A tryptophan sits among the helices of acyl carrier protein from Corynebacterium, offering a binder a broad aromatic face. Beside it runs a strip of isoleucines and valines, bordered by serines, acidic side chains and a lysine. The partner here is a 68-residue helical minibinder. Every structure and change in binding below comes from computation, and none has been measured in the lab.

Target: MEISREAQEKLARALGGGSSDDQSESAADAVEDVTTLGRIARIIEDVSGVDKEVVTAESDLTADLDLSSVSLIEISVKMEDALRVRIEDEDIWSAKTVSDLVDLAENPKGSSPA

Starting binder: NNNEEEEEEAGGEEAARRAMLRYLSRIISIAERRLDKLAAEGKEDSEEYIRLSRELDRIRERYRAVAS

A model of the two together, with the target as the first chain:
């Protein structure tokens, strides 16, 4: 008897206890969401699957993290939404390290930092 | 109880679908502008142009799949 649909429904109900999964990950994410670096590392993980624990300010976006051009665009768009900043195209392609992304988030062109 | 206030948050499939389309559209726009810049610099034969063009085609496919 093939019951794959029933198994999917049982799995969905088990994941319905996903509030407990949310709670576990939320605690760790809340700590990392305090810093700009931590927020960006989470975005990089969401886009690329790179473990946020290996992301440092000195990490090279392409050489160390192996991010593709589309991944860099995706990260920038997510940063604009999550951090409420505007990122110009030229800034995407000028960024070399994670610290360059941190600088964009902390000194956004739309919010004059001076 | 407050469907209008929660449409974007609790709008379910339609809100998620529209958010995904908006997200993909922004990516497509940025990628297209980059390709235009590279072409203006005479770099249409570069590895960067070719790779980004291929990635953009994949994002366009994803956009159409979500939109259909």
């Amino acid at each position: 008897m093939e019951i794959s649909r029933e198994a999917q429904e049982k799995l969905a109900r088990a994941l319905g206890g996903g509030s407990s999964d949310d709670q576990s990950e939320s605690a760790a994410d809340a700590v990392e969401d305090v810093t700009t670096l931590g927020r960006i590392a989470r975005i990089i993980e969401d886009v690329s699957g790179v473990d946020k624990e290996v992301v440092t300010a000195e990490s090279d976006l392409t050489a160390d993290l192996d991010l593709s051009s589309v991944s860099l665009i995706e990260i920038s768009v997510k940063m604009e939404d999550a951090l409420r900043v505007r990122i110009e195209d030229e800034d995407i392609w000028s960024a070399k390290t994670v610290s360059d992304l941190v600088d964009l988030a902390e000194n956004p062109k739309g919010s004059s930092p001076a | 109880n407050n469907n209008e206030e929660e449409e974007e948050e609790a709008g379910g499939e339609e809100a998620a679908r529209r958010a995904m389309l908006r997200y993909l559209s922004r990516i497509i726009s940025i990628a297209e502008r980059r390709l235009d810049k590279l072409a203006a610099e005479g770099k249409e034969d570069s590895e960067e142009y070719i790779r980004l063009s291929r990635e953009l085609d994949r994002i366009r496919e994803r956009y159409r799949a979500v939109a259909s």

The binder's first helix supplies most of the starting interface. Its Y23, R26, I27 and I30 cover the target's I73, E74, V77, K78 and I92, while its R33 and R34 reach the target's D89 and W93. From the second helix, E55 and I59 meet the target's V70. All edits are to the binder, and each variant is built on the best design so far and compared with it.

Problem: Does predicted binding rise after R33K and R34T?

Solution: No, it falls, and the starting design stays. The binder's R33 forms a salt bridge with the target's D89, which the shorter lysine only grazes. T34 still touches the target's W93, and the binder's I30 gains contact with D89. The lost bridge is a plausible cause, though threonine also offers a tryptophan ring less surface than arginine does.

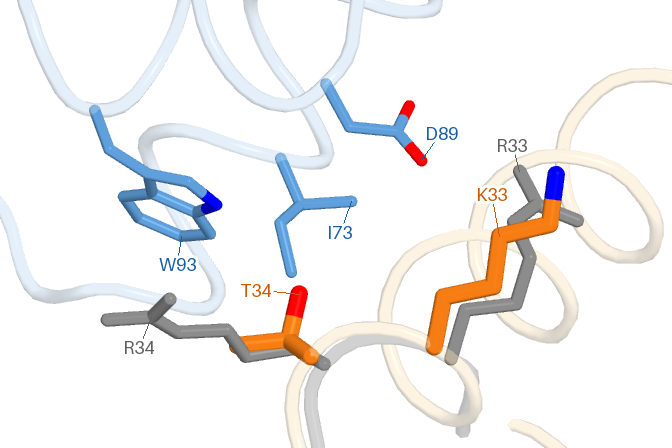
R33K and R34T near the target's I73, D89 and W93, with old side chains gray, new ones orange and target residues blue. In every panel, a dashed line is a polar contact in that particular model; the discussion ignores those that don't recur across predictions.

Problem: In the computational model, do E13P and I30L tighten or loosen the complex?

Solution: Neither; the modelled binding is about the same, and the edits are not kept. Position 13, in the first helix, has no lasting contact with the target before or after. L30 keeps the isoleucine's contacts with the target's I73 and I92 and adds D89. This greasy patch seems to accept either shape.

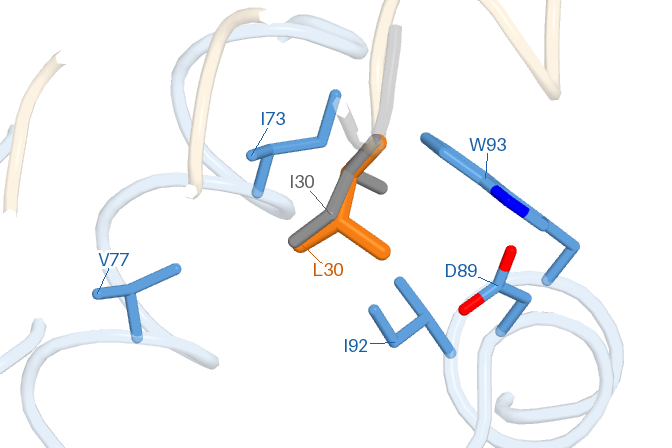
I30L with the target's I73, V77, D89, I92 and W93.

Problem: Should the combination of Y23W and E55I be avoided?

Solution: Yes, predicted binding drops. The binder's Y23 hydrogen-bonds to the target's E74 and lies against E74, V77 and K78. Tryptophan keeps V77 and K78 but lets go of E74. On the second helix, I55 still touches the target's V70 but cannot make the glutamate's hydrogen bonds to S68 and the V70 backbone. Both edits remove polar contacts, so either could be responsible.

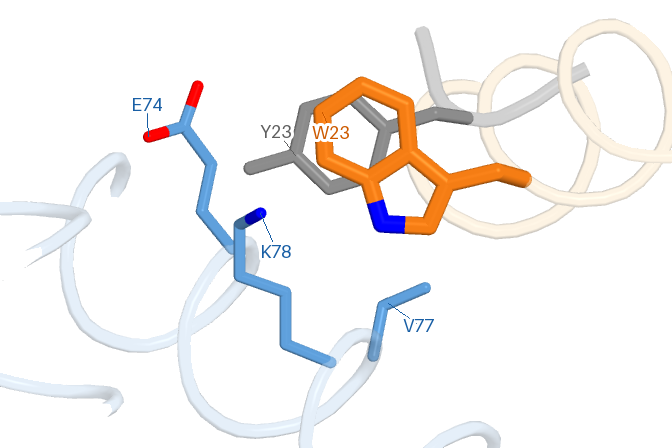
Y23W beside the target's E74, V77 and K78.

Problem: Is binding expected to rise with Y23R and R26Y?

Solution: No, it is expected to fall. R23 loses the hydrogen bond to the target's E74 and brings a positive charge close to the target's K78. The binder's R26 normally rests on V77 and forms a salt bridge with E80; tyrosine keeps touching both and hydrogen-bonds to the target's E80 and R86. Those new bonds apparently cannot offset the lost pairings and the likely repulsion.

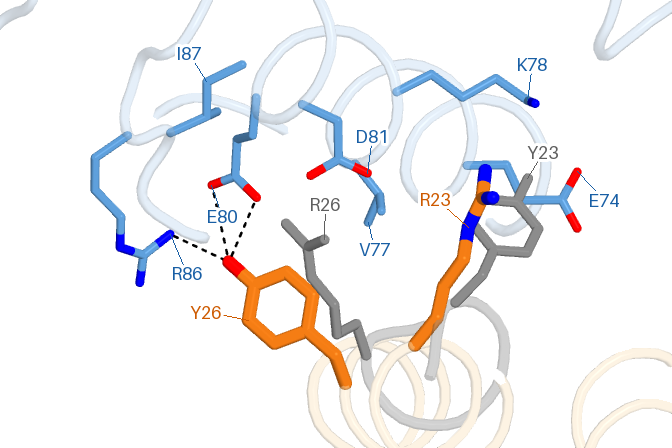
Y23R and R26Y among the target's E74, V77, K78, E80 and R86.

Problem: Do I27L and E55M make the modelled complex tighter or looser?

Solution: Neither, to any clear degree, so the starting design remains. The binder's I27 sits against the target's I73 and E74, and leucine adds V77. M55 gives up the glutamate's hydrogen bonds but touches both V70 and I73, while the binder's E48 and L52 settle against S69 and V70, respectively. Extra nonpolar contact may be balancing the lost polar bonds.

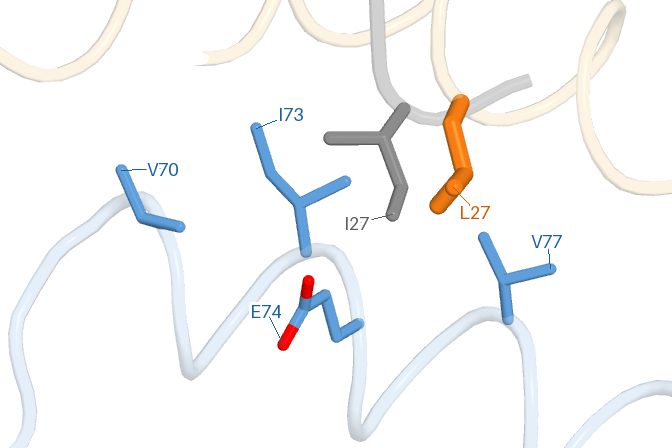
I27L with the target's V70, I73, E74 and V77.

Problem: Are A31R and R33K edits to avoid?

Solution: As a pair, yes: predicted binding drops sharply. The model cannot place this variant reliably, so there are no new contacts to read. The binder's A31 lies at the very edge of contact with the target's I73, where a long, charged arginine may not fit. R33K, which cost the D89 salt bridge earlier, could add to the damage.

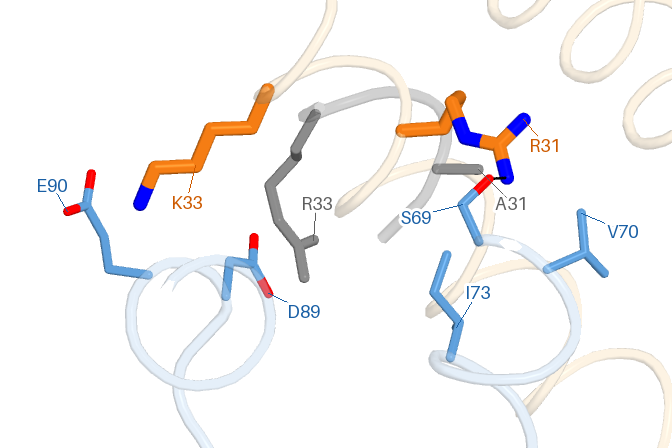
A31R and R33K with the target's S69, V70, I73, D89 and E90.

Problem: Does predicted binding go up after I27V and D45Q?

Solution: Yes, it rises, and this variant becomes the best design so far. V27 keeps the target's I73 and E74 and gains V77, despite being smaller than isoleucine. Position 45 lies in a binder loop and stays clear of the target either way. Leucine also reached V77 with no overall gain, so that contact alone is a poor explanation. Valine may let the helix sit more snugly, or removing a negative charge may help near an acidic target. In this new model, the binder's E55 touches V70 without its earlier hydrogen bonds.

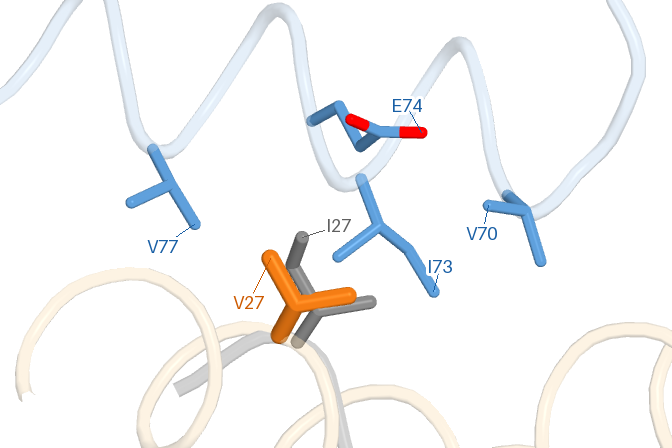
I27V against the target's V70, I73, E74 and V77.

Problem: In the model, do L52F and I59A tighten or loosen the complex?

Solution: Neither; predicted binding holds about level, and the edits are left behind. On the second helix, L52 only skims the target's S69, V70 and I73, whereas phenylalanine presses against them and reaches W93. Meanwhile, shrinking I59 to alanine gives up its contact with V70. A gain at one position may cancel a loss at the other.

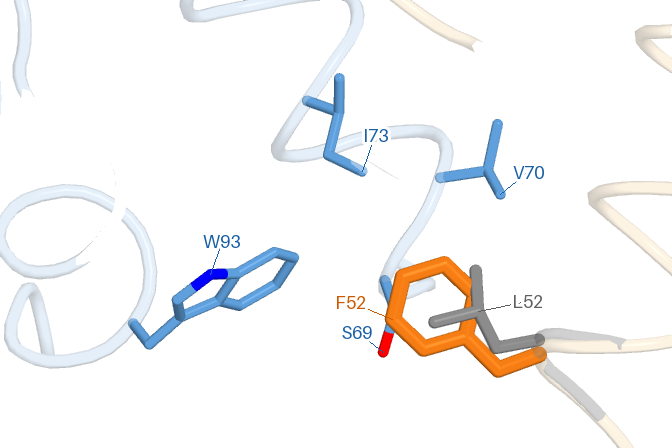
L52F with the target's S69, V70, I73 and W93, the old binder laid onto the new pose.

Problem: Should I30Y together with R34L be avoided?

Solution: Yes, modelled binding weakens. Y30 spreads beyond the target's I73 and I92 to V77, D89 and W93, and hydrogen-bonds to E80 and the I87 backbone. L34 stays on W93, joined by the binder's K37. These richer contacts do not explain the decline. The ring may crowd its site, or leucine may be a poor substitute for arginine beside the tryptophan.

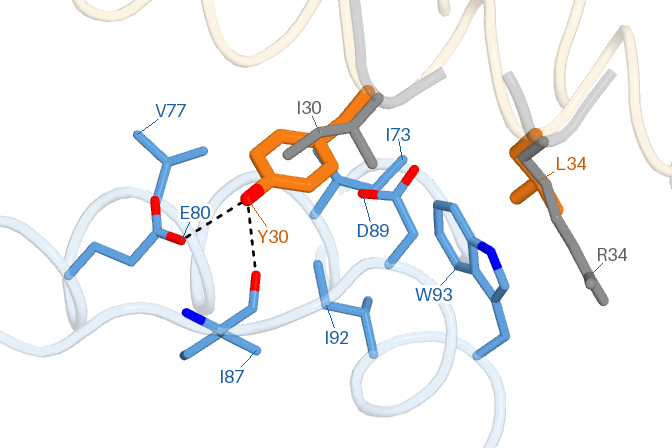
I30Y and R34L among the target's I73, V77, E80, I87, D89, I92 and W93.

Problem: Do Y23F and A31E raise predicted binding?

Solution: No, it falls steeply, and no trustworthy arrangement of the complex emerges. Phenylalanine lacks the hydroxyl that the binder's Y23 offers to the target's E74. Glutamate at 31 would put a charge next to the target's nonpolar I73, on an already acidic protein. Both are reasonable suspects, but neither can be confirmed.

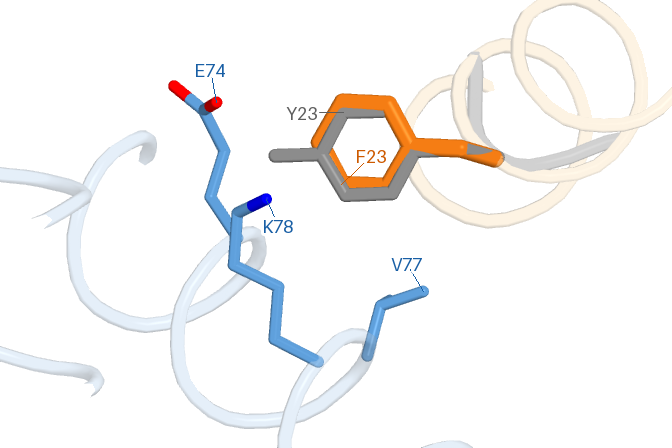
Y23F with the target's E74, V77 and K78, the variant laid onto the earlier design's pose.

Problem: Does the computed complex tighten or loosen with Y23F and A31F?

Solution: It loosens a great deal. F23 still lies along the target's E74, V77 and K78, but without the hydrogen bond. F31 reaches V70, I73 and W93, and new contacts appear elsewhere, including a salt bridge from the binder's R26 to the target's D81. Charged and aromatic replacements for A31 have now all accompanied large predicted losses, suggesting that the position needs to be small, although it never changes alone.

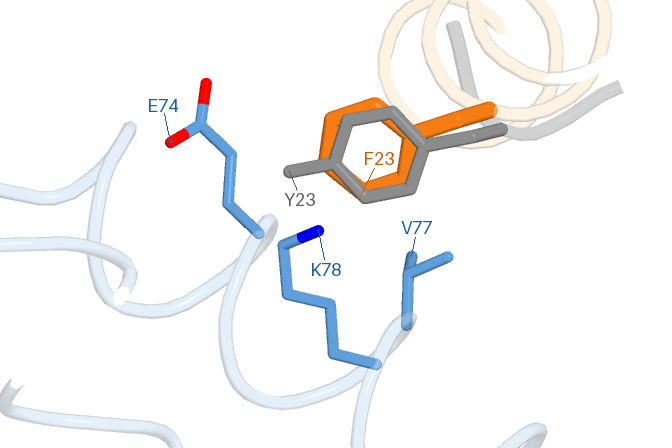
Y23F alongside the target's E74, V77 and K78.

Problem: Is it best to avoid Y23E with E55K?

Solution: Yes, predicted binding drops heavily, and the binder shifts on the target. E23 forms a salt bridge with the target's K78 and still touches V77, but loses E74, which a carboxylate would tend to repel. K55 touches V70 just as the glutamate did. The new bridge seems unable to replace the tyrosine, though the charge reversal at 55 may contribute.

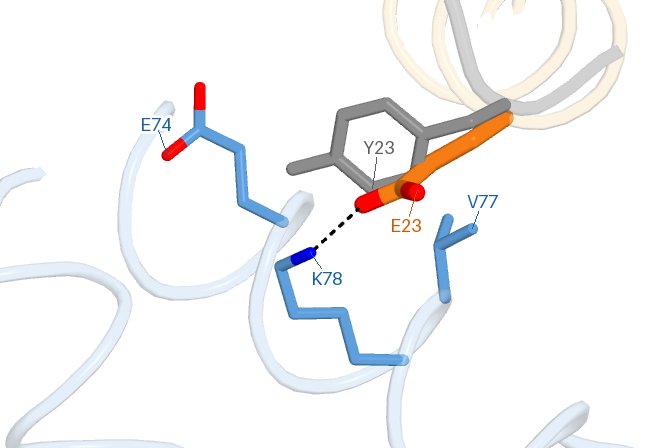
Y23E near the target's E74, V77 and K78.

Problem: Does computed binding rise after E48Q and R62H?

Solution: No, it stays roughly flat, and the best design so far is unchanged. Both positions are on the fringe of the second helix, with E48 brushing the target's S69 and W93, and R62 brushing E74. Neither replacement holds a contact, which suggests that these glancing touches contribute little.

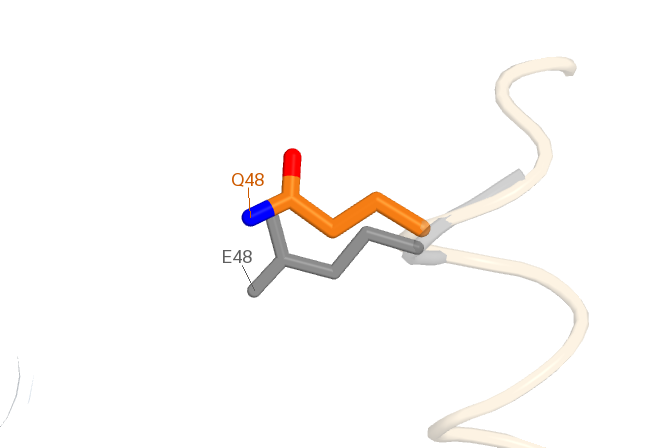
E48Q, with the old binder laid onto the new pose and no target residue close enough to be drawn.

Problem: In the computational model, do R26F and E48Y tighten or loosen the complex?

Solution: They loosen it greatly, leaving the binder's placement uncertain. Phenylalanine at 26 cannot form the arginine's salt bridge with the target's E80, and tyrosine at 48 adds bulk near S69 and W93. Poor accommodation of one or both rings is possible, but there are no dependable contacts to check.

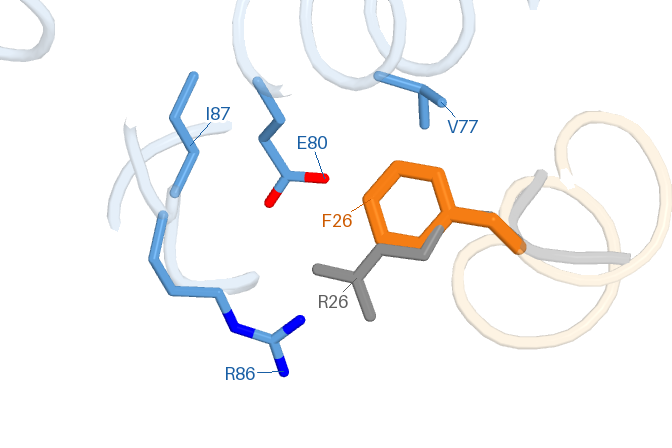
R26F with the target's V77, E80, R86 and I87, the variant laid onto the earlier design's pose.

Problem: Should R34Y plus E48Y be avoided?

Solution: Yes, binding is predicted to drop. Y34 keeps contact with the target's W93, and Y48 hydrogen-bonds to S69. The binder's K37 also meets W93, and its R26 pairs with D81. The contacts leave the loss unexplained. Still, threonine, leucine and tyrosine at 34 all touch W93 in variants that fare worse, hinting that arginine's positive charge suits this ring and its acidic surroundings.

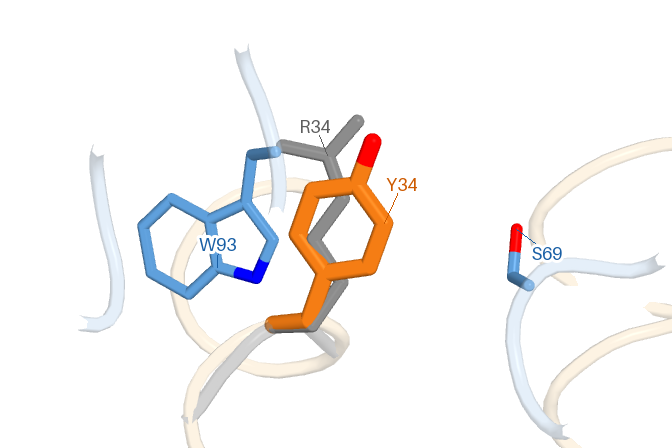
R34Y with the target's S69 and W93.

Problem: Does predicted binding improve after R26S and R33A?

Solution: No, it declines. S26 still touches the target's V77 but loses the salt bridge to E80, and A33 is too short to do more than graze D89. The binder's I30 picks up contact with D89, but cannot answer its charge. Leaving these acidic residues without their arginine partners is the likely cost.

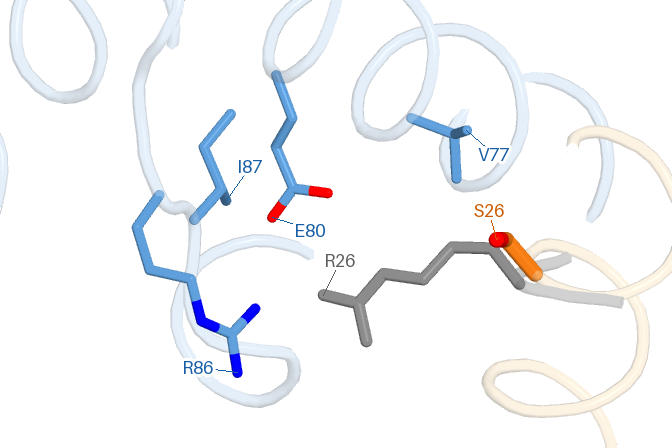
R26S near the target's V77, E80, R86 and I87.

Problem: Do R26I and R51L tighten or loosen the modelled complex?

Solution: Neither; it is essentially unchanged, and the edits are not carried forward. I26 rests on the target's V77 with no bridge to E80, while L51 loses the arginine's faint touch on S68. The E80 bridge therefore looks dispensable here, perhaps because isoleucine suits V77. This also points toward R33A, or the smallness of serine, as the trouble in the previous variant.

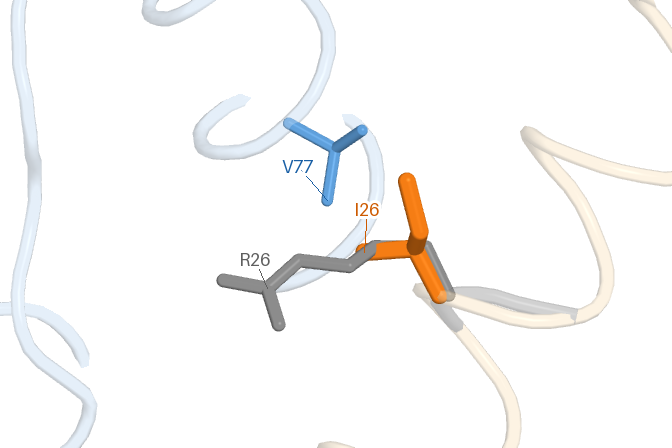
R26I beside the target's V77, the old binder laid onto the new pose.

Problem: Should N2P and E55D be avoided?

Solution: No, they boost predicted binding, and both are kept. Position 2, at the start of the first helix, makes no lasting contact with the target, though proline is often comfortable at a helix start. D55 touches the target's V70 as glutamate did, and the binder's L52 now rests against V70 too. The shorter side chain may let the second helix settle closer, but the two edits cannot be separated.

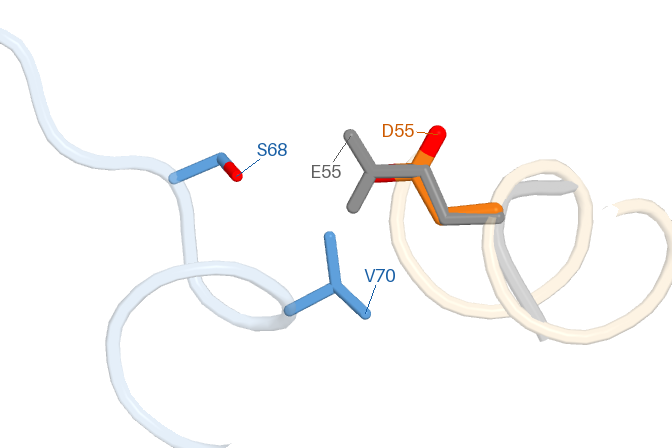
E55D with the target's S68 and V70.

That variant is the best overall. It carries N2P, I27V, D45Q and E55D, has a confidently modelled interface, and is predicted to bind far better than the starting design.

Final binder: NPNEEEEEEAGGEEAARRAMLRYLSRVISIAERRLDKLAAEGKEQSEEYIRLSRDLDRIRERYRAVAS

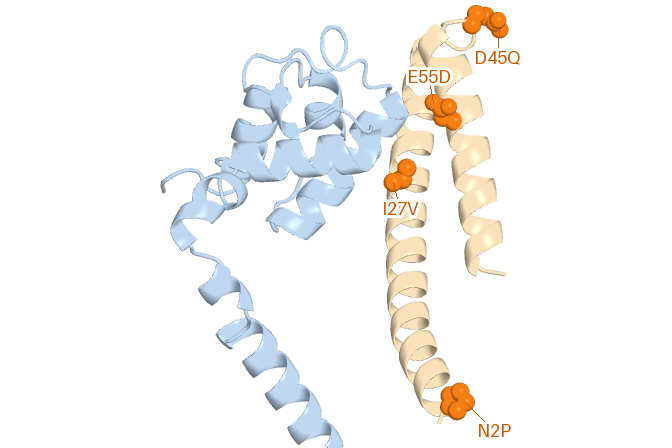
The final complex, with the target pale blue, the binder pale orange and side chains that differ from the start shown as orange spheres.

So what does this target want? The predictions favor compact nonpolar side chains over its I73, V77 and I92: valine at binder position 27, isoleucine or leucine at 30, and alanine at 31. Around them, they favor tyrosine at 23 to hydrogen-bond with the target's E74, arginine at 33 to pair with D89, and arginine at 34 against W93. Binder position 26 covers V77, with arginine also reaching E80 and isoleucine apparently tolerated.

On the second helix, the favored arrangement gathers the binder's L52, D55 and I59 around the target's V70. The final model also has the binder's E48 hydrogen-bonded to S69 and its K37 paired with E90, though neither bond is shown to be essential.

The predictions discourage bulk or charge at binder position 31, replacing Y23, R33 or R34, and aromatic rings at 26, 30 or 48. Since every variant carries two edits, these warnings are inferences from patterns. Extra contacts alone are an unreliable guide, and both predicted gains come with a slightly shorter side chain at a position that already touches the target.